# Binding the strands of a DUF6504 protein with a nanobody

An exposed strand poses a mixed chemical problem. Its backbone offers hydrogen bonds with strict geometry, while its side chains can place greasy and charged groups side by side. The site on this target, a DUF6504 domain-containing protein from Bacillota, is built mostly of strands in which valines and aromatic residues lie among glutamate, lysine and arginine. All structures and effects on binding described here are computed, not measured.

Target sequence: MARLVDRPVERLETGPGGGPRRFRALGRSWTVARVVEVWKDTGCWWAGEGEKVFFRLETACGRLVELYRDQEAGKWFIYRVYD

Starting nanobody: QVQLQESGGGLVQAGGSLRLSCAASGGVSSLIAMAWFRQAPGKAREFAAGINIILGTTDYEDSVKGRFTISRDNAKNTMYLQMNSLKPEDTAVYYCAAGLRYSARGRYYPENYDYWGKGTQVTVSS

Predicted starting complex, target first:
């Protein structure tokens, strides 16, 4: 099951290409085991949102999560968590 | 809309080298993944090498590891495939592919790529 959460990532460490390696979100720490998928999407442009780069990640605990980086603001968000 | 143009194919003797180029034009900022596929006579089009444009990571089919090197020049929007130690088994039409999405498992499958070049022939003689 997947839950849309769309909340800020508090801390994020990147690897050599700028992709997420470790981060803190939803009151816990997450370690990325593998990047499963990457894509871009335009946010709600009528609400002033810019381009976002989405990452579907397999984490060390075995859960899938989706993050995105807002390209204009340079900020990261945890978008979706899979059970 | 993205256009892909391959170049650099040709006839080469076994043990030789070739460098393929794939120039991308049009909406290139939308691209997330690029790859080289190859199709030998009578066979399916198969993944040879790929690059994740966002992460800069590369991957190779086992039979070309250590011999082929994929790279990309971001300023020229051009992907390269340096092919060394070529074998007759490398004879194929090589296709440049580009996608709006990167998938770790799906990167081997042609249906996951949105744009294709017309292909360039590589022939390796004994």
């Amino acid at each position: 099951m997947a839950r849309l959460v769309d909340r800020p990532v508090e801390r994020l460490e990147t690897g050599p290409g700028g992709g997420p390696r470790r981060f803190r979100a939803l009151g816990r720490s997450w370690t990325v085991a593998r990047v499963v998928e990457v894509w871009k999407d335009t946010g709600c442009w009528w609400a002033g949102e810019g381009e976002k780069v989405f990452f579907r990640l397999e984490t060390a605990c075995g859960r899938l999560v989706e993050l995105y980086r807002d390209q204009e603001a340079g900020k990261w968000f945890i978008y979706r968590v899979y059970d | 809309q993205v256009q892909l143009q391959e170049s650099g194919g040709g006839l080469v003797q076994a043990g030789g080298s070739l460098r393929l180029s794939c120039a991308a034009s049009g909406g290139v900022s939308s691209l997330i993944a690029m790859a080289w596929f190859r199709q030998a006579p009578g066979k399916a089009r198969e993944f040879a090498a790929g690059i994740n444009i966002i992460l800069g990571t590369t991957d190779y089919e086992d039979s070309v590891k250590g011999r082929f090197t994929i790279s990309r020049d971001n300023a020229k929007n051009t992907m390269y495939l340096q092919m060394n130690s070529l074998k007759p088994e490398d004879t194929a039409v090589y296709y440049c592919a580009a996608g709006l999405r990167y998938s770790a498992r799906g990167r081997y499958y042609p249906e996951n790529y949105d744009y294709w070049g017309k292909g360039t022939q590589v022939t390796v003689s004994s």

Residues are numbered sequentially along each chain, without an antibody numbering scheme. All three binding loops of the starting nanobody reach the target. In CDR1, S29 makes a backbone hydrogen bond to target K40, and I32 rests on target V38, W39 and K40. In CDR2, I54 and L55 cover target V35, V38 and F55. In CDR3, R101 forms a salt bridge with target E37, while Y102 and A104 pair backbone to backbone with target V38 and V36, respectively.

Each mutant is made from the template, the best design so far, and is compared with it.

## CDR3 and CDR2 along the strand

What does Y102V do in CDR3? The mutant comes out far behind in the prediction. Tyrosine lies against target E37 and V38, whereas with valine the nanobody cannot be placed reliably. The ring may help seat the loop, but there are no new contacts to confirm this.

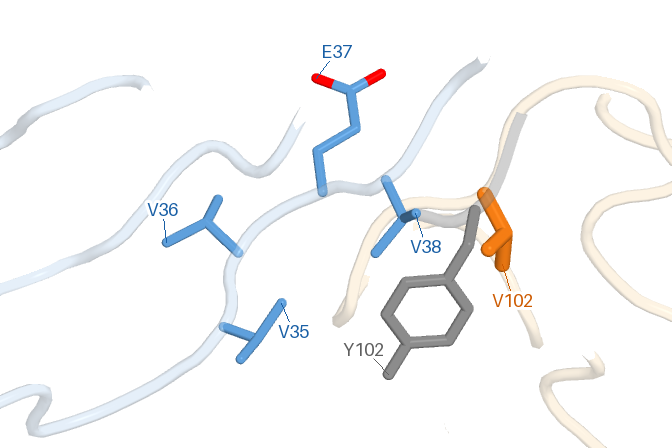
Y102V is shown with the old side chain in gray, the new one in orange and target V35, V36, E37 and V38 in blue. Only one of the repeated predictions is pictured each time, with dashes for its possible hydrogen bonds; only those that persist from model to model count as bonds in the text.

How does Y102N fare at the same position? The predicted effect is strongly negative. Asparagine keeps the backbone hydrogen bond with target V38 but loses the packing against E37 and V38, although binder S103 now touches target E37. Backbone pairing apparently needs the support of a broad side chain here.

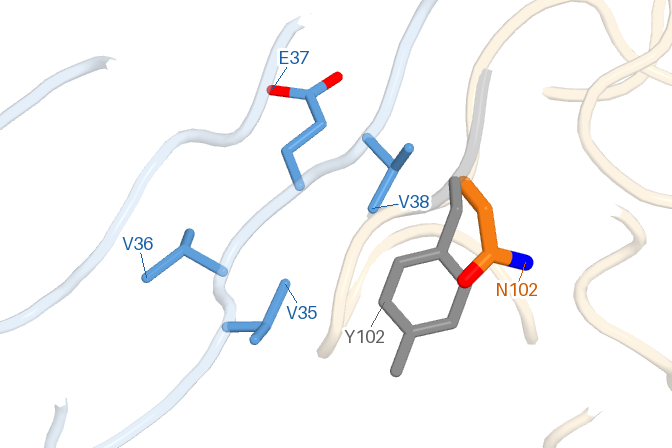
Y102N is shown beside target V35, V36, E37 and V38.

What follows from L55H in CDR2? It is predicted to diminish binding sharply. Histidine still meets target V35, as leucine does, and also reaches G19. The added contact brings no net benefit, perhaps because a polar ring suits this greasy spot poorly.

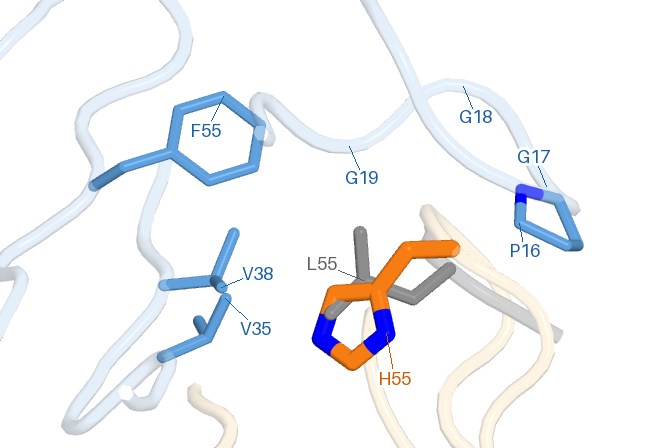
L55H appears with target P16 to G19, V35, V38 and F55.

Does R101W in CDR3 help or hurt? It falls far behind in the prediction. Arginine lies along target E37 and W39 and pairs with the charge of E37, while the mutant yields no trustworthy bound structure. Tryptophan cannot form that salt bridge, and its bulk may add to the cost.

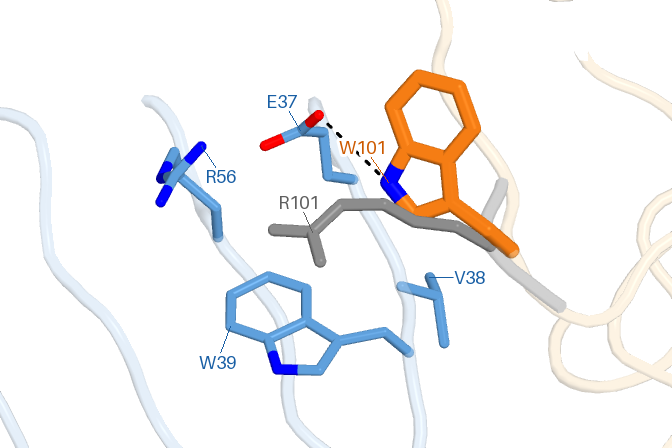
R101W is drawn with target E37, V38, W39 and R56.

Where does L55Q leave the design? Its predicted effect is negative, so the starting nanobody remains the template. Both leucine and glutamine touch target V35, and the contacts alone do not explain the difference. An amide is probably a poorer partner for valine than a hydrocarbon is.

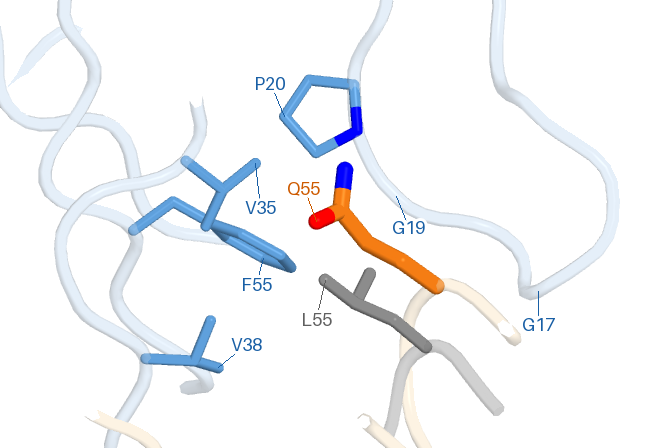
L55Q is shown near target G17, G19, P20, V35, V38 and F55.

## Toward the ends of the strand

What happens with I32T in CDR1? This mutant comes out ahead in the prediction and becomes the template. Threonine gives up isoleucine's contact with target K40, stays against V38 and W39, and adds a hydrogen bond to the V38 backbone. Its hydroxyl likely satisfies an exposed backbone group while its branched shape preserves the packing.

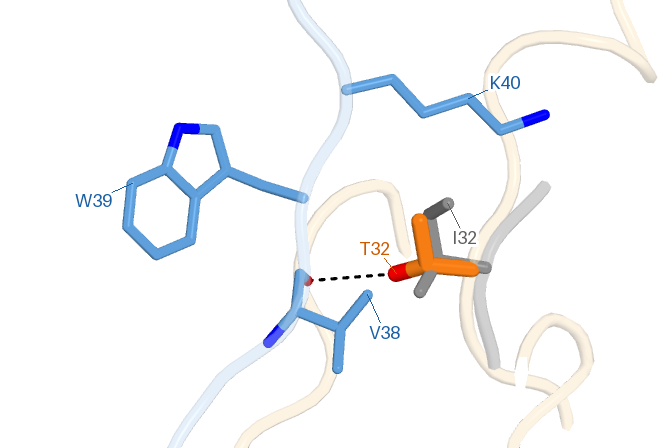
I32T appears beside target V38, W39 and K40.

How does the charge reversal R105E in CDR3 play out? It is predicted to boost binding and joins I32T in the template. Arginine has no lasting contact with the target, whereas glutamate forms a salt bridge with target R34. The gain plausibly comes from facing that positive charge with a negative one.

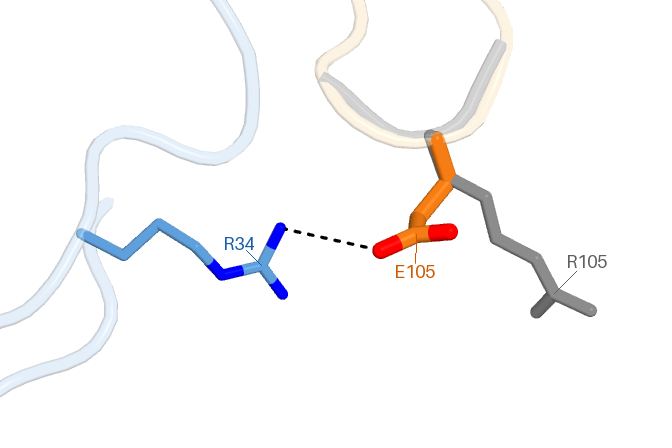
R105E is drawn with target R34.

## The hydrophobic patch and its neighbors

What is the effect of I54M in CDR2? The prediction puts it far behind the template. Isoleucine sits on target V38 and F55, while methionine keeps V38, touches K40 and V53, and leaves F55. The flexible chain seems a poor replacement for a branched one fitted against the aromatic ring.

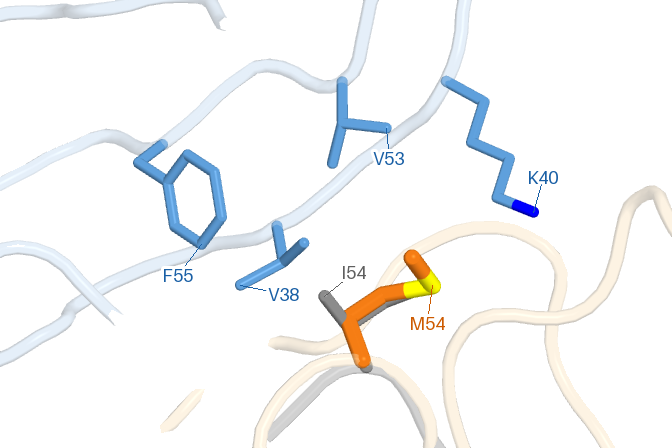
I54M is shown among target V38, K40, V53 and F55.

And methionine next door, in L55M? Binding is predicted to diminish. Methionine retains leucine's contacts with target V35 and F55 and adds G19, so no lost contact accounts for the result. Since both side chains are nonpolar, leucine's shape or lower flexibility may matter too.

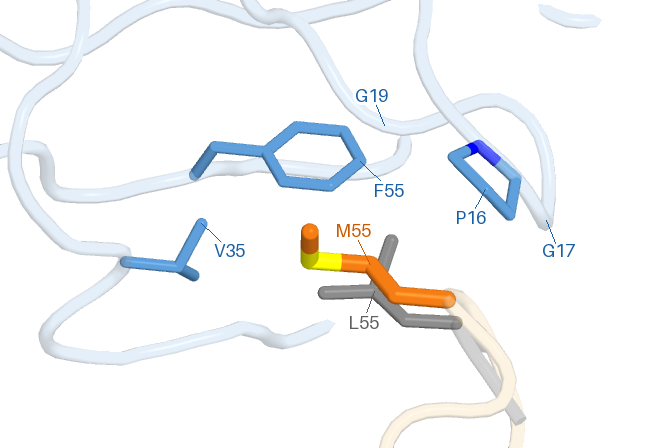
L55M appears with target P16, G17, G19, V35 and F55.

How does Y102W in CDR3 compare with the template? The predicted effect is positive, and the substitution is carried forward with I32T and R105E. In the preceding template, tyrosine packs only against target V38. Tryptophan spreads across V35, V36, E37 and V38 and keeps the backbone hydrogen bond to V38. A benefit from broad aromatic coverage would also fit the losses with valine and asparagine.

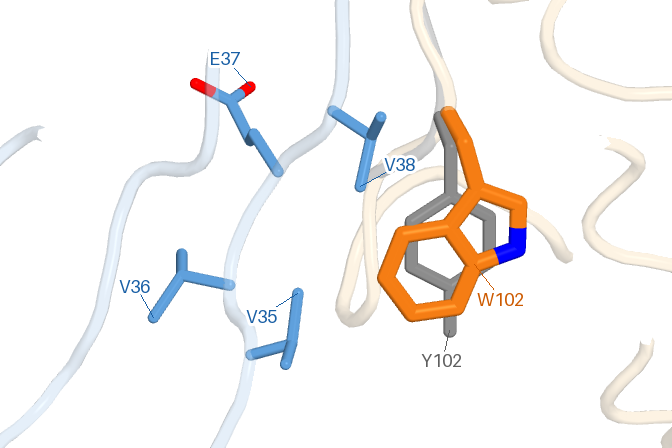
Y102W is drawn alongside target V35, V36, E37 and V38.

What does R101S do? It comes out behind in the prediction. Arginine's salt bridge with target E37 and its packing against W39 give way to a serine that only grazes E37, V38 and W39. Together with R101W, this suggests that the charge pair is worth keeping despite the nearby positive charge of target R56.

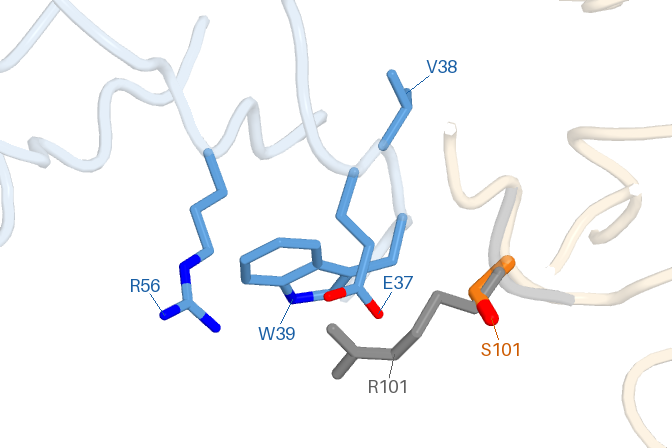
R101S is shown with target E37, V38, W39 and R56.

## The CDR1 rim and the strand backbone

Does S30I in CDR1 change the picture? Predicted binding is about the same, and the template is retained. Serine has no stable partner on the target, and isoleucine merely brushes target K40. Binder R101 gains packing against target E37, with no evident benefit.

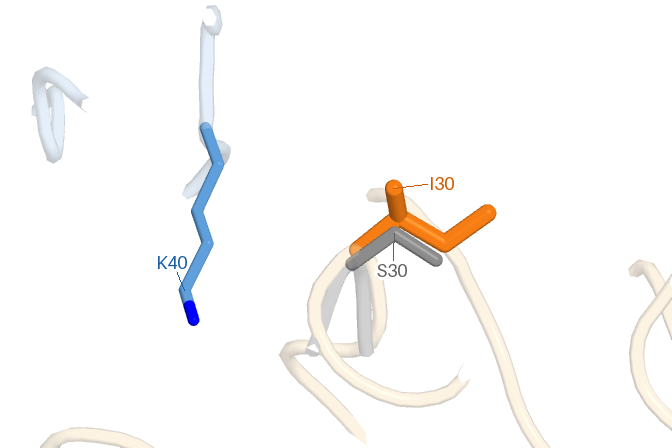
S30I appears near target K40.

What about the neighboring substitution L31V? It comes out roughly level in the prediction and is not adopted. Leucine makes only glancing contact with target K40, and valine has no persistent contact at all, so there is probably little to lose here.

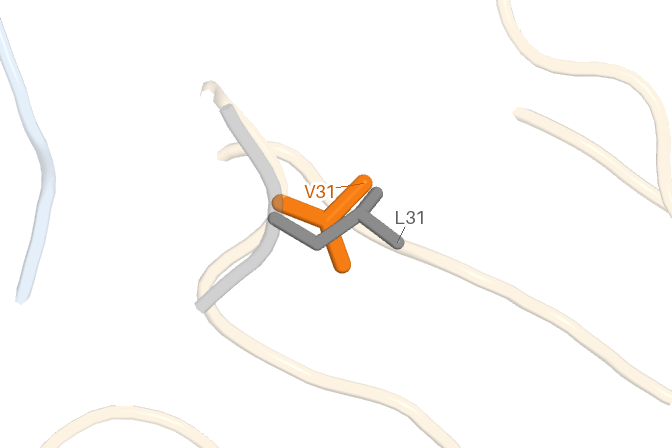
L31V is shown with no target residue close enough to be drawn.

How does CDR3 respond to A104P? The predicted effect is strongly negative. Alanine touches target V36 and hydrogen-bonds to it through the backbone. Proline touches target V35 and V36, but it has no amide hydrogen to donate, and the bond disappears. Binder T32 also loses its hydrogen bond to target V38, binder L55 leaves target V35, and binder W102 leaves target E37. Disturbing the backbone pairing appears to unsettle all three loops.

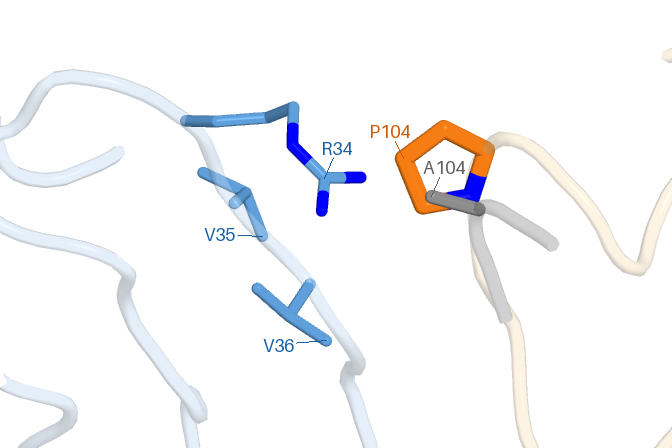
A104P is drawn beside target R34, V35 and V36.

What comes of T32N in CDR1? It is predicted to diminish binding greatly. Threonine's hydrogen bond to target V38 and its packing against V38 and W39 are lost, and asparagine leans on K40 instead. New packing of binder R101 against target E37 does not compensate. Polarity alone seems insufficient, and threonine probably succeeds by placing its hydroxyl precisely.

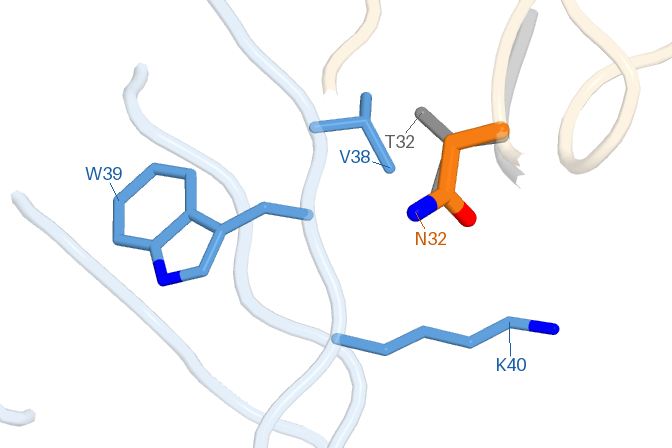
T32N appears with target V38, W39 and K40.

## The flanks in CDR2 and CDR1

How does L55D fare? This mutant lands behind the template in the prediction. Leucine's contacts with target V35 and F55 vanish, and aspartate only skims G17 and G19. A short, charged side chain is costly to bury, which likely keeps it off the patch.

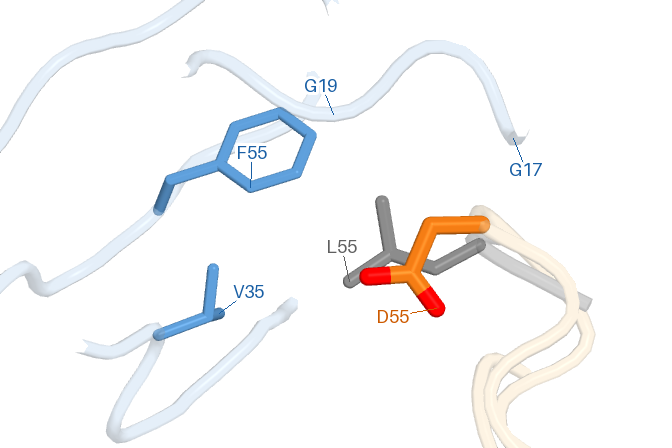
L55D is shown near target G17, G19, V35 and F55.

What does removing a side chain with S29G do? The predicted effect is about neutral, so the template keeps serine. Glycine preserves the backbone hydrogen bond to target K40, and binder R101 picks up packing against target E37. Position 29 seems to contribute mainly through its backbone.

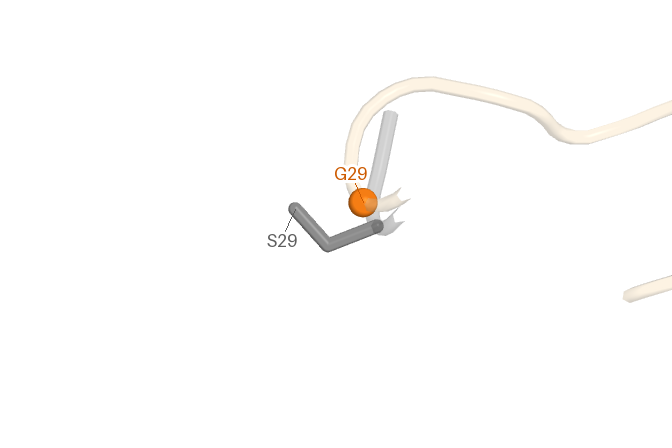
S29G is shown with no target residue near enough to be drawn.

## What this target wants from a binder

The best design overall is I32T/Y102W/R105E. It comes out far ahead of the starting nanobody in the prediction, and its interface is modelled with confidence.

Final nanobody: QVQLQESGGGLVQAGGSLRLSCAASGGVSSLTAMAWFRQAPGKAREFAAGINIILGTTDYEDSVKGRFTISRDNAKNTMYLQMNSLKPEDTAVYYCAAGLRWSAEGRYYPENYDYWGKGTQVTVSS

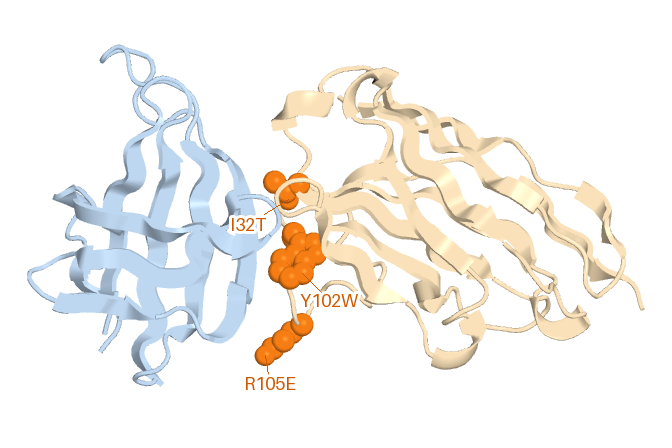
The whole final complex is shown with the target in pale blue, the binder in pale orange and the side chains that differ from the start as orange spheres.

The predictions favor a binder that satisfies the backbone of the target strand and covers the surface beside it. Binder A104 and W102 pair with the backbone of target V36 and V38, and the small, branched T32 adds a hydrogen bond to target V38. Position 102 does best with a large aromatic ring. The branched hydrocarbons of binder I54 and L55 suit the patch formed by target V35, V38, V53 and F55. Complementary charges complete the fit, with binder R101 facing target E37 and binder E105 facing target R34. Binder positions 29 to 31 tolerate the substitutions tried.

On the binder, the predictions disfavor proline at 104, small side chains at 102, asparagine at 32, loss of the arginine at 101, methionine at 54 or 55, and polar or charged residues at 55. Reaching more target residues is not enough, because the favored side chains also match their partners in shape and chemistry.